Interviewer: What is the target?

Designer: A Vanilla planifolia protein with a bifunctional inhibitor/plant lipid transfer protein/seed storage helical domain. The site is largely hydrophobic, spanning helices and loops, with some positive charge.

Interviewer: The target sequence is: MANQRSVEILCVMLVLSLHSNSPPLASAFNCAGMALWLKGCVPYVFGMTPTPSLDCCKGVIGWRNGATSVHERRKGCLCLKALLLAPGIDLHHVAALPAMCHCNIGFPIANSTRCST

The starting binder, a 70-residue minibinder, is: MSELSEEEREVLELLNALPPEAPRFGAKKLGLKDPRAFARAIIKGMRKAGIEPSPEMRERLEEFAERLYR

Folding the sequences together gives this model.
């Protein structure tokens, strides 16, 4: 039974659902936010699976598209280098991730990468 | 006020954001049998990347590792 309060609650729930599907700008530009975008990649980057999932690649594309300034791209580069420090990370899988997802991120993911730009 | 550098905070943020099964899998893969061995592996990686971990960072890494092995 719909009434004024039920309609208002439904509208708030719909708005919250739409906002939860939008990439938050702040989370795209810190390492916790990167981990959320790339959550589907976790099995691949730790060597649990031989290829990245569709969810992983969608996350890579979304994460790259959120980084629009030099500062944001530098932060993303630093976060990816921090990922390489996780014990047991598969360095070859992480390095291959942009090619496997057909997503150019503009720099190689390696310990030697300089994130100055 | 935190004593951690930006790079040190980024490492901790990333580690805390991972699903815990991922670093546990990595620890098993590398034969890291206790929390101190896990923390030392991260410290070694940070040094190879040119980041000397502060005493506070070492404490934070040991605390993270102890939670992981709990």
């Amino acid at each position: 039974m719909a009434n004024q309060r039920s309609v208002e609650i439904l509208c708030v729930m719909l708005v919250l659902s739409l906002h939860s599907n939008s990439p938050p700008l702040a989370s795209a530009f810190n390492c916790a936010g990167m981990a959320l975008w790339l959550k589907g990649c976790v099995p691949y980057v730790f060597g649990m699976t031989p290829t990245p999932s569709l969810d992983c690649c969608k996350g890579v594309i979304g994460w790259r598209n959120g980084a629009t300034s030099v500062h944001e791209r530098r932060k993303g580069c630093l976060c990816l280098k921090a990922l390489l420090l996780a014990p047991g990370i598969d360095l070859h899988h992480v390095a291959a991730l942009p090619a496997m997802c057909h997503c150019n991120i503009g720099f190689p993911i390696a310990n030697s990468t300089r994130c100055s730009t | 006020m935190s004593e951690l550098s930006e790079e040190e905070r980024e490492v901790l943020e990333l580690l805390n954001a991972l699903p815990p099964e991922a670093p546990r899998f990595g620890a098993k893969k590398l034969g890291l049998k206790d929390p101190r061995a896990f923390a030392r592996a991260i410290i070694k990686g940070m040094r190879k990347a040119g980041i000397e971990p502060s005493p506070e960072m070492r404490e934070r890494l040991e605390e993270f590792a102890e939670r992981l092995y709990r």

How do they meet?

Designer: The binder's first helix lies against target C31, A32, K75, A82 and L83. Its second reaches target F46 and M48, and its second and third meet the target loop at P87 and G88. All structures and binding outcomes here are computed, not measured.

Interviewer: Does F25Y make the binder bind better?

Designer: Yes, predicted binding goes up. Tyrosine keeps phenylalanine's contacts with target F46 and M48, and the first helix gains contacts with target N30, C31 and L78. The added hydroxyl has no evident partner. Y25 joins the running best, the baseline for comparison.

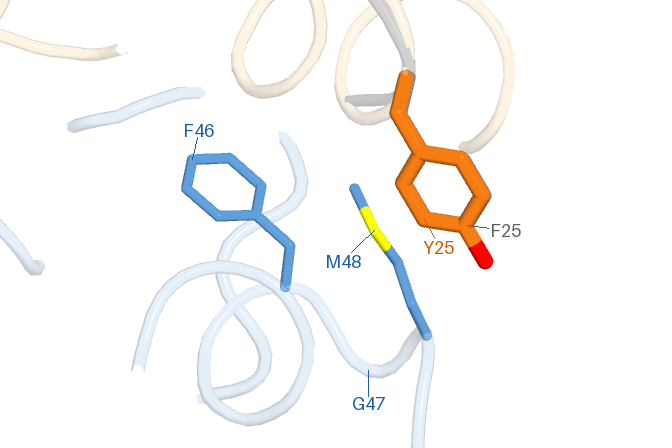
F25Y beside target F46, G47 and M48, with the old side chain gray, the new orange and the target blue. Dashes in these pictures mark polar contacts in a single prediction; the discussion ignores those that don't recur across predictions.

Interviewer: Do A17N and I42F together strengthen its hold?

Designer: No, predicted binding gets much weaker. N17 still touches target A32. F42 spreads from target P87 onto L85 and A86, while binder A41 loses P87. The ring may crowd the loop, but either change could be responsible.

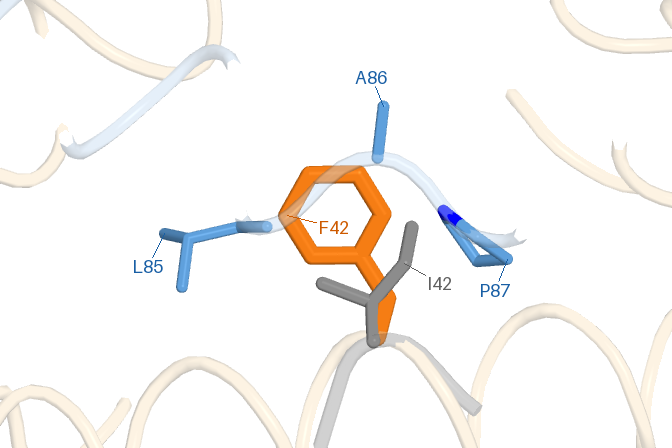
I42F beside target L85, A86 and P87.

Interviewer: Does binding rise after I42M?

Designer: No, it falls sharply in the prediction. Methionine still meets target P87, though binder E10 loses target L78. Isoleucine's compact, branched shape may fit better than a flexible chain.

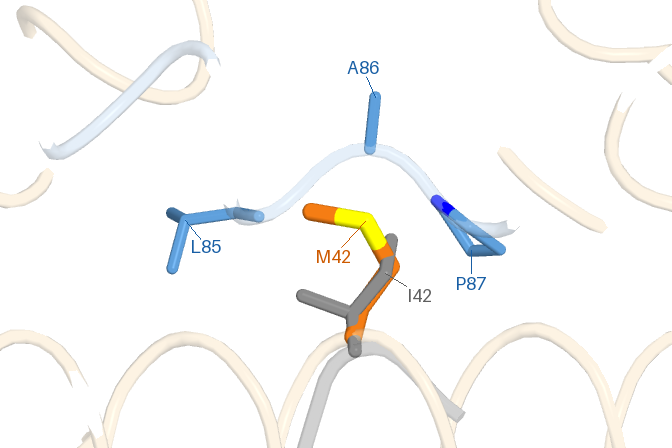
I42M beside target L85, A86 and P87.

Interviewer: Does A22L improve binding?

Designer: No, predicted binding is far worse. Alanine sits against target F46, and with leucine the binder cannot be placed reliably. Space there may be tight.

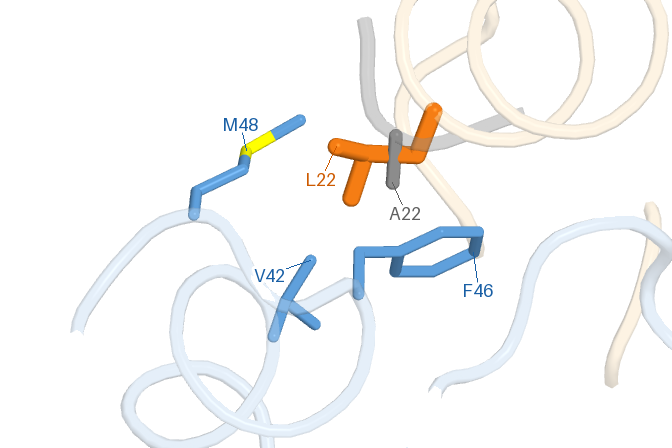
A22L beside target V42, F46 and M48.

Interviewer: Does A17I tighten the grip?

Designer: No, the computed grip is much weaker. Isoleucine adds target A35 to alanine's contact with A32, but binder E10 and E13 lose contacts. The bulk plausibly shifts the first helix.

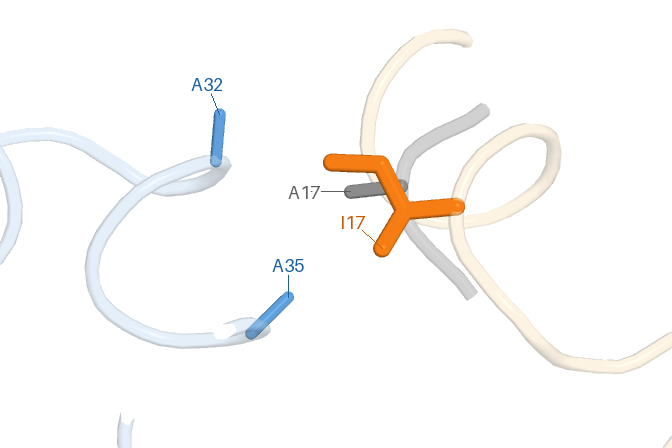
A17I beside target A32 and A35.

Interviewer: Does binding increase with V11Y?

Designer: No, it is predicted to fall. Valine only grazes target A82 and L85, whereas tyrosine rests on both and hydrogen-bonds to the backbone of target L85 and A86. However, binder E13 loses target N30 and C31, and E10's contacts rearrange, which may offset the gain.

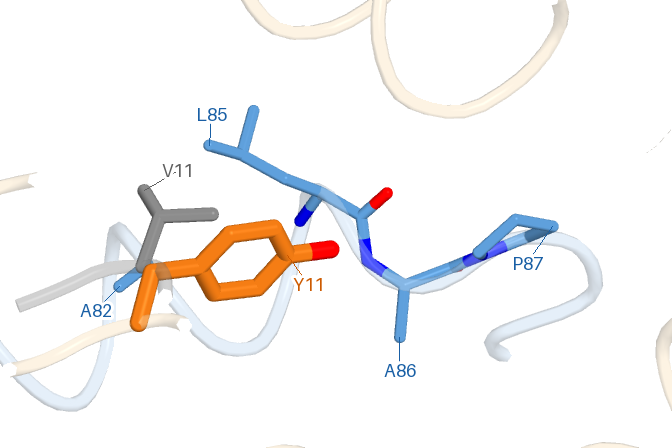
V11Y beside target A82, L85, A86 and P87.

Interviewer: Does A41N make it bind better?

Designer: Yes, modelled binding goes up. Asparagine, in the third helix, touches target P87 just as alanine does, so the contacts leave the gain unexplained. The running best now carries Y25 and N41.

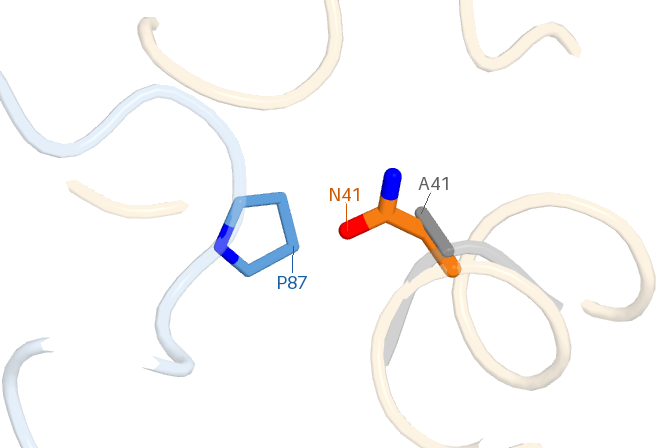
A41N beside target P87.

Interviewer: Do L14R and Y25R strengthen binding?

Designer: No, predicted binding is far weaker, with no dependable arrangement. Binder L14 normally meets target A82 and L83, and Y25 meets target F46 and M48. Charge probably suits these oily patches poorly, though the changes cannot be separated.

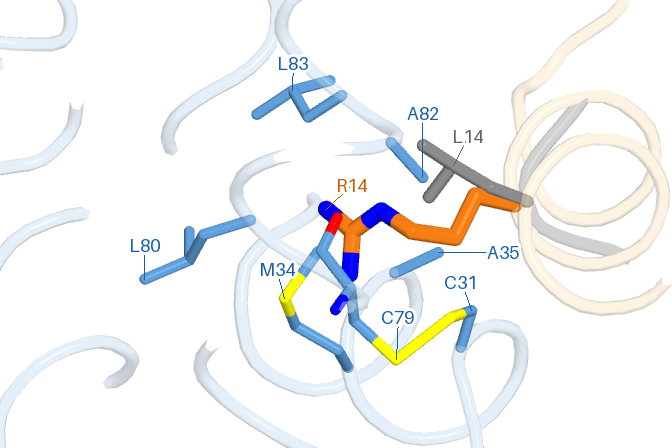
L14R, laid onto the earlier design's pose, beside target C31, M34, A35, C79, L80, A82 and L83.

Interviewer: Does binding rise after E13N and K29I?

Designer: No, the prediction drops steeply. Binder E13 touches target N30, C31 and A32 and hydrogen-bonds to C31's backbone, while the shorter asparagine only brushes C31 and A32. Isoleucine still touches target G88 but loses lysine's hydrogen bonds to the backbone of target F46 and G88. Either loss could matter.

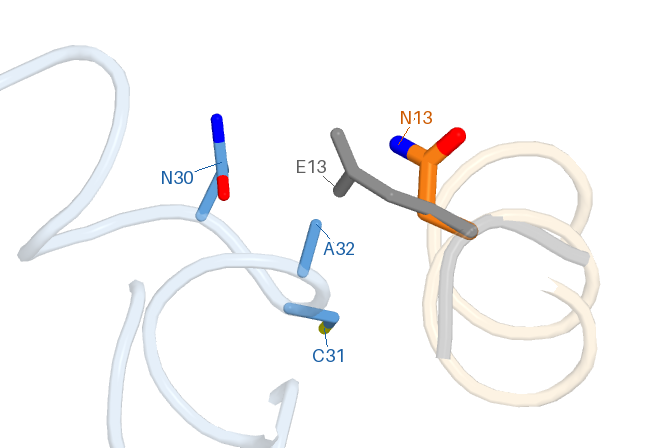
E13N beside target N30, C31 and A32.

Interviewer: Does I42V improve binding?

Designer: No, predicted binding stays about the same. Valine keeps target P87, and binder L15 picks up target A86. Valine branches near the backbone like isoleucine, supporting the idea that shape matters here. The running best keeps I42.

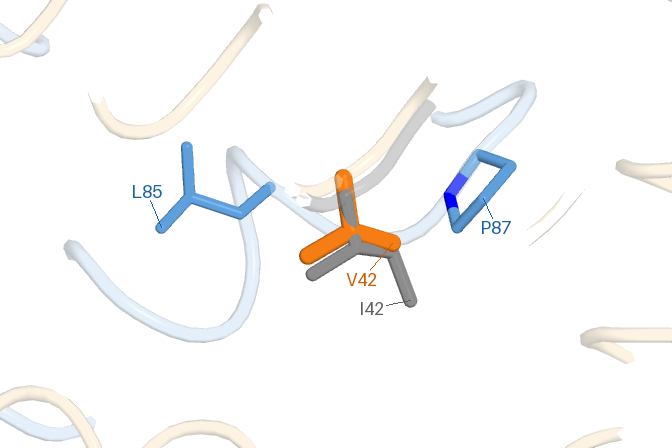
I42V beside target L85 and P87.

Interviewer: Does K29G strengthen the hold?

Designer: No, the predicted hold is much weaker, and the variant has no trustworthy placement. Glycine removes the side chain that reaches the backbone of target F46 and G88, and may also loosen the second helix.

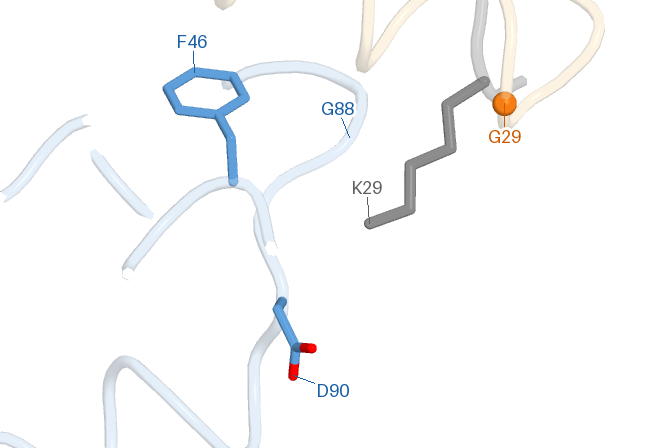
K29G beside target F46, G88 and D90.

Interviewer: Does binding go up with L30F?

Designer: No, computed binding falls a long way. Phenylalanine meets target P87 and G88 as leucine does, but binder L18 loses target F46. The larger ring may displace the binder.

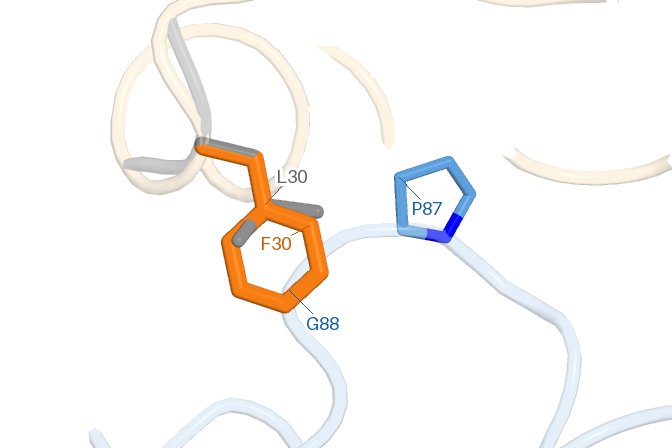
L30F beside target P87 and G88.

Interviewer: Do A17K and L32Q make it bind better?

Designer: No, it is expected to bind far worse, and no convincing complex forms. Binder A17 ordinarily rests against target A32, and binder loop residue L32 against target P87. Both nonpolar contacts get polar replacements, so either might be the cause.

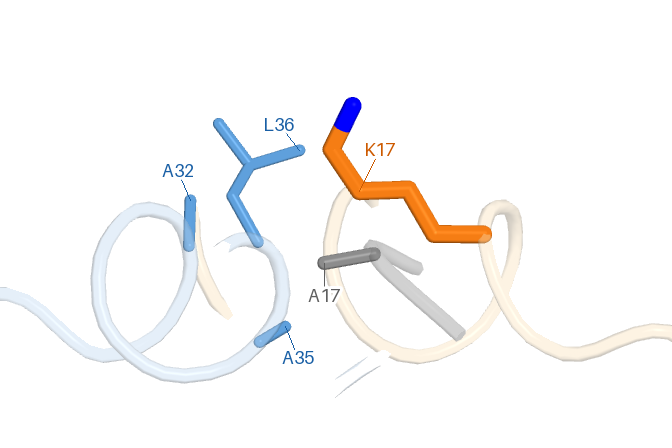
A17K beside target A32, A35 and L36.

Interviewer: Does A22L strengthen the hold now that N41 is present?

Designer: No, predicted binding gets weaker. This variant does dock, with leucine touching target V42 as well as F46. But binder L18 loses F46 and P19 loses V42, suggesting that leucine displaces its neighbours.

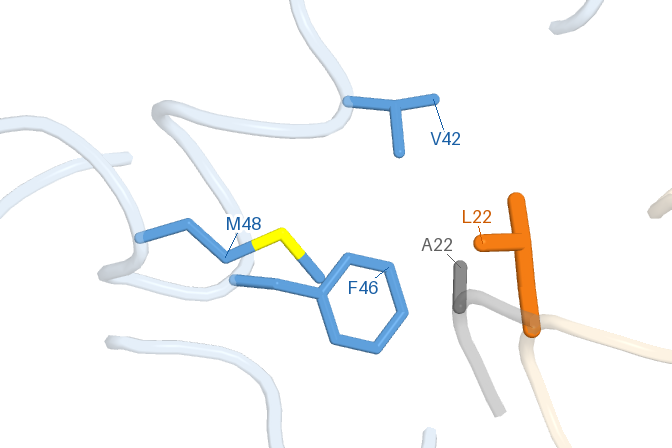
A22L beside target V42, F46 and M48.

Interviewer: Does binding rise when L14S accompanies A22L?

Designer: No, it falls heavily in the prediction, leaving the placement uncertain. Serine is probably too small and polar to replace leucine against target A82 and L83, but A22L is already unfavorable alone.

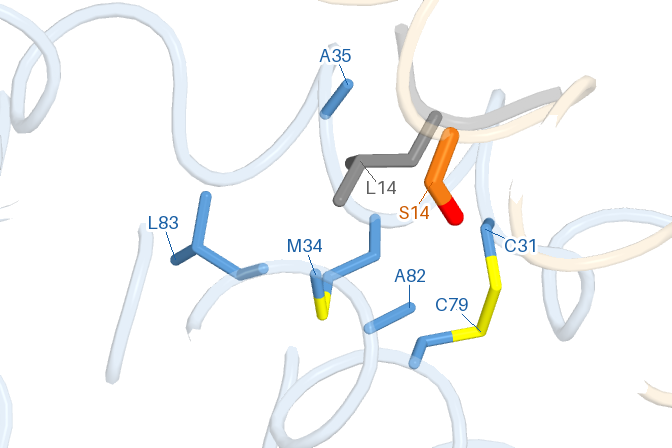
L14S, laid onto the earlier design's pose, beside target C31, M34, A35, C79, A82 and L83.

Interviewer: Does E6D improve binding?

Designer: No, modelled binding is worse. From a binder loop, glutamate forms salt bridges with target R74 and K75. Aspartate keeps the charge but makes no lasting contact, presumably because it is too short.

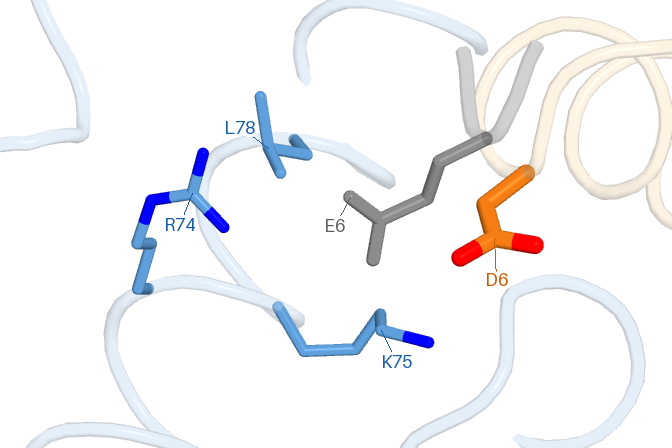
E6D beside target R74, K75 and L78.

Interviewer: Do E10P and P23L strengthen the hold?

Designer: Yes, they are predicted to strengthen it. Proline keeps glutamate's contacts with target C31 and L78, although binder positions 6 and 10 both lose their salt bridges to target K75. L23 skims target F46, as proline does, and also A86. Binder L14 gains target M34, and L18 gains target L83. Better nonpolar packing may explain this, but neither change can be credited alone. Both join the running best.

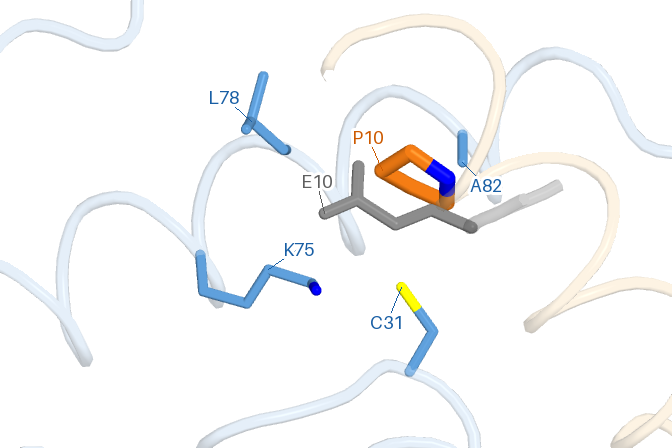
E10P beside target C31, K75, L78 and A82.

Interviewer: Which design comes out best overall?

Designer: The one combining E10P, P23L, F25Y and A41N. Its modelled interface is confident, and it is predicted to bind far better than the start.

Its sequence is: MSELSEEERPVLELLNALPPEALRYGAKKLGLKDPRAFARNIIKGMRKAGIEPSPEMRERLEEFAERLYR

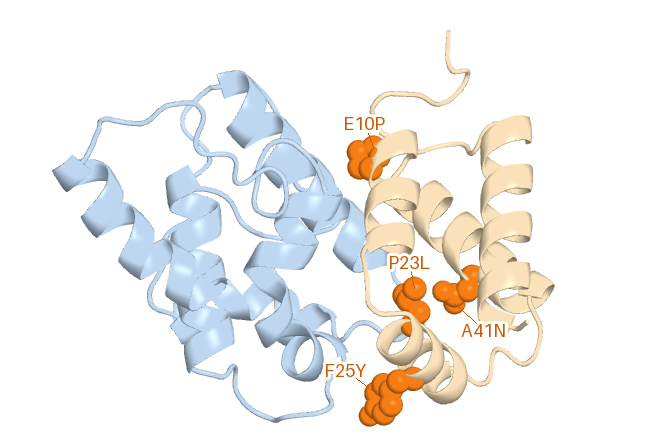
The final complex, with the target pale blue, the binder pale orange and side chains differing from the start as orange spheres.

Interviewer: What does this target want from a binder?

Designer: The predictions favor closely fitted nonpolar contacts with a few long polar side chains. Binder L14 sits among target C31, M34, A82 and L83, while Y25 covers target F46 and M48. Binder L30, L32, F38, N41 and I42 gather around target P87, with isoleucine or valine preferred at 42. Small alanines suit binder positions 17 and 22, and P10 with L23 is favored as a pair.

Among the binder's polar residues, the predictions favor E6 reaching target R74 and K29 reaching the target backbone at F46 and G88. E13's bond to target C31 may help too. They argue against shortening E6 or K29, adding bulk at 11, 17, 22 or 30, using methionine at 42 and, less certainly, putting polar side chains on the nonpolar patches at 14, 25 and 32. A larger side chain's extra contacts often come at the expense of its neighbours' fit.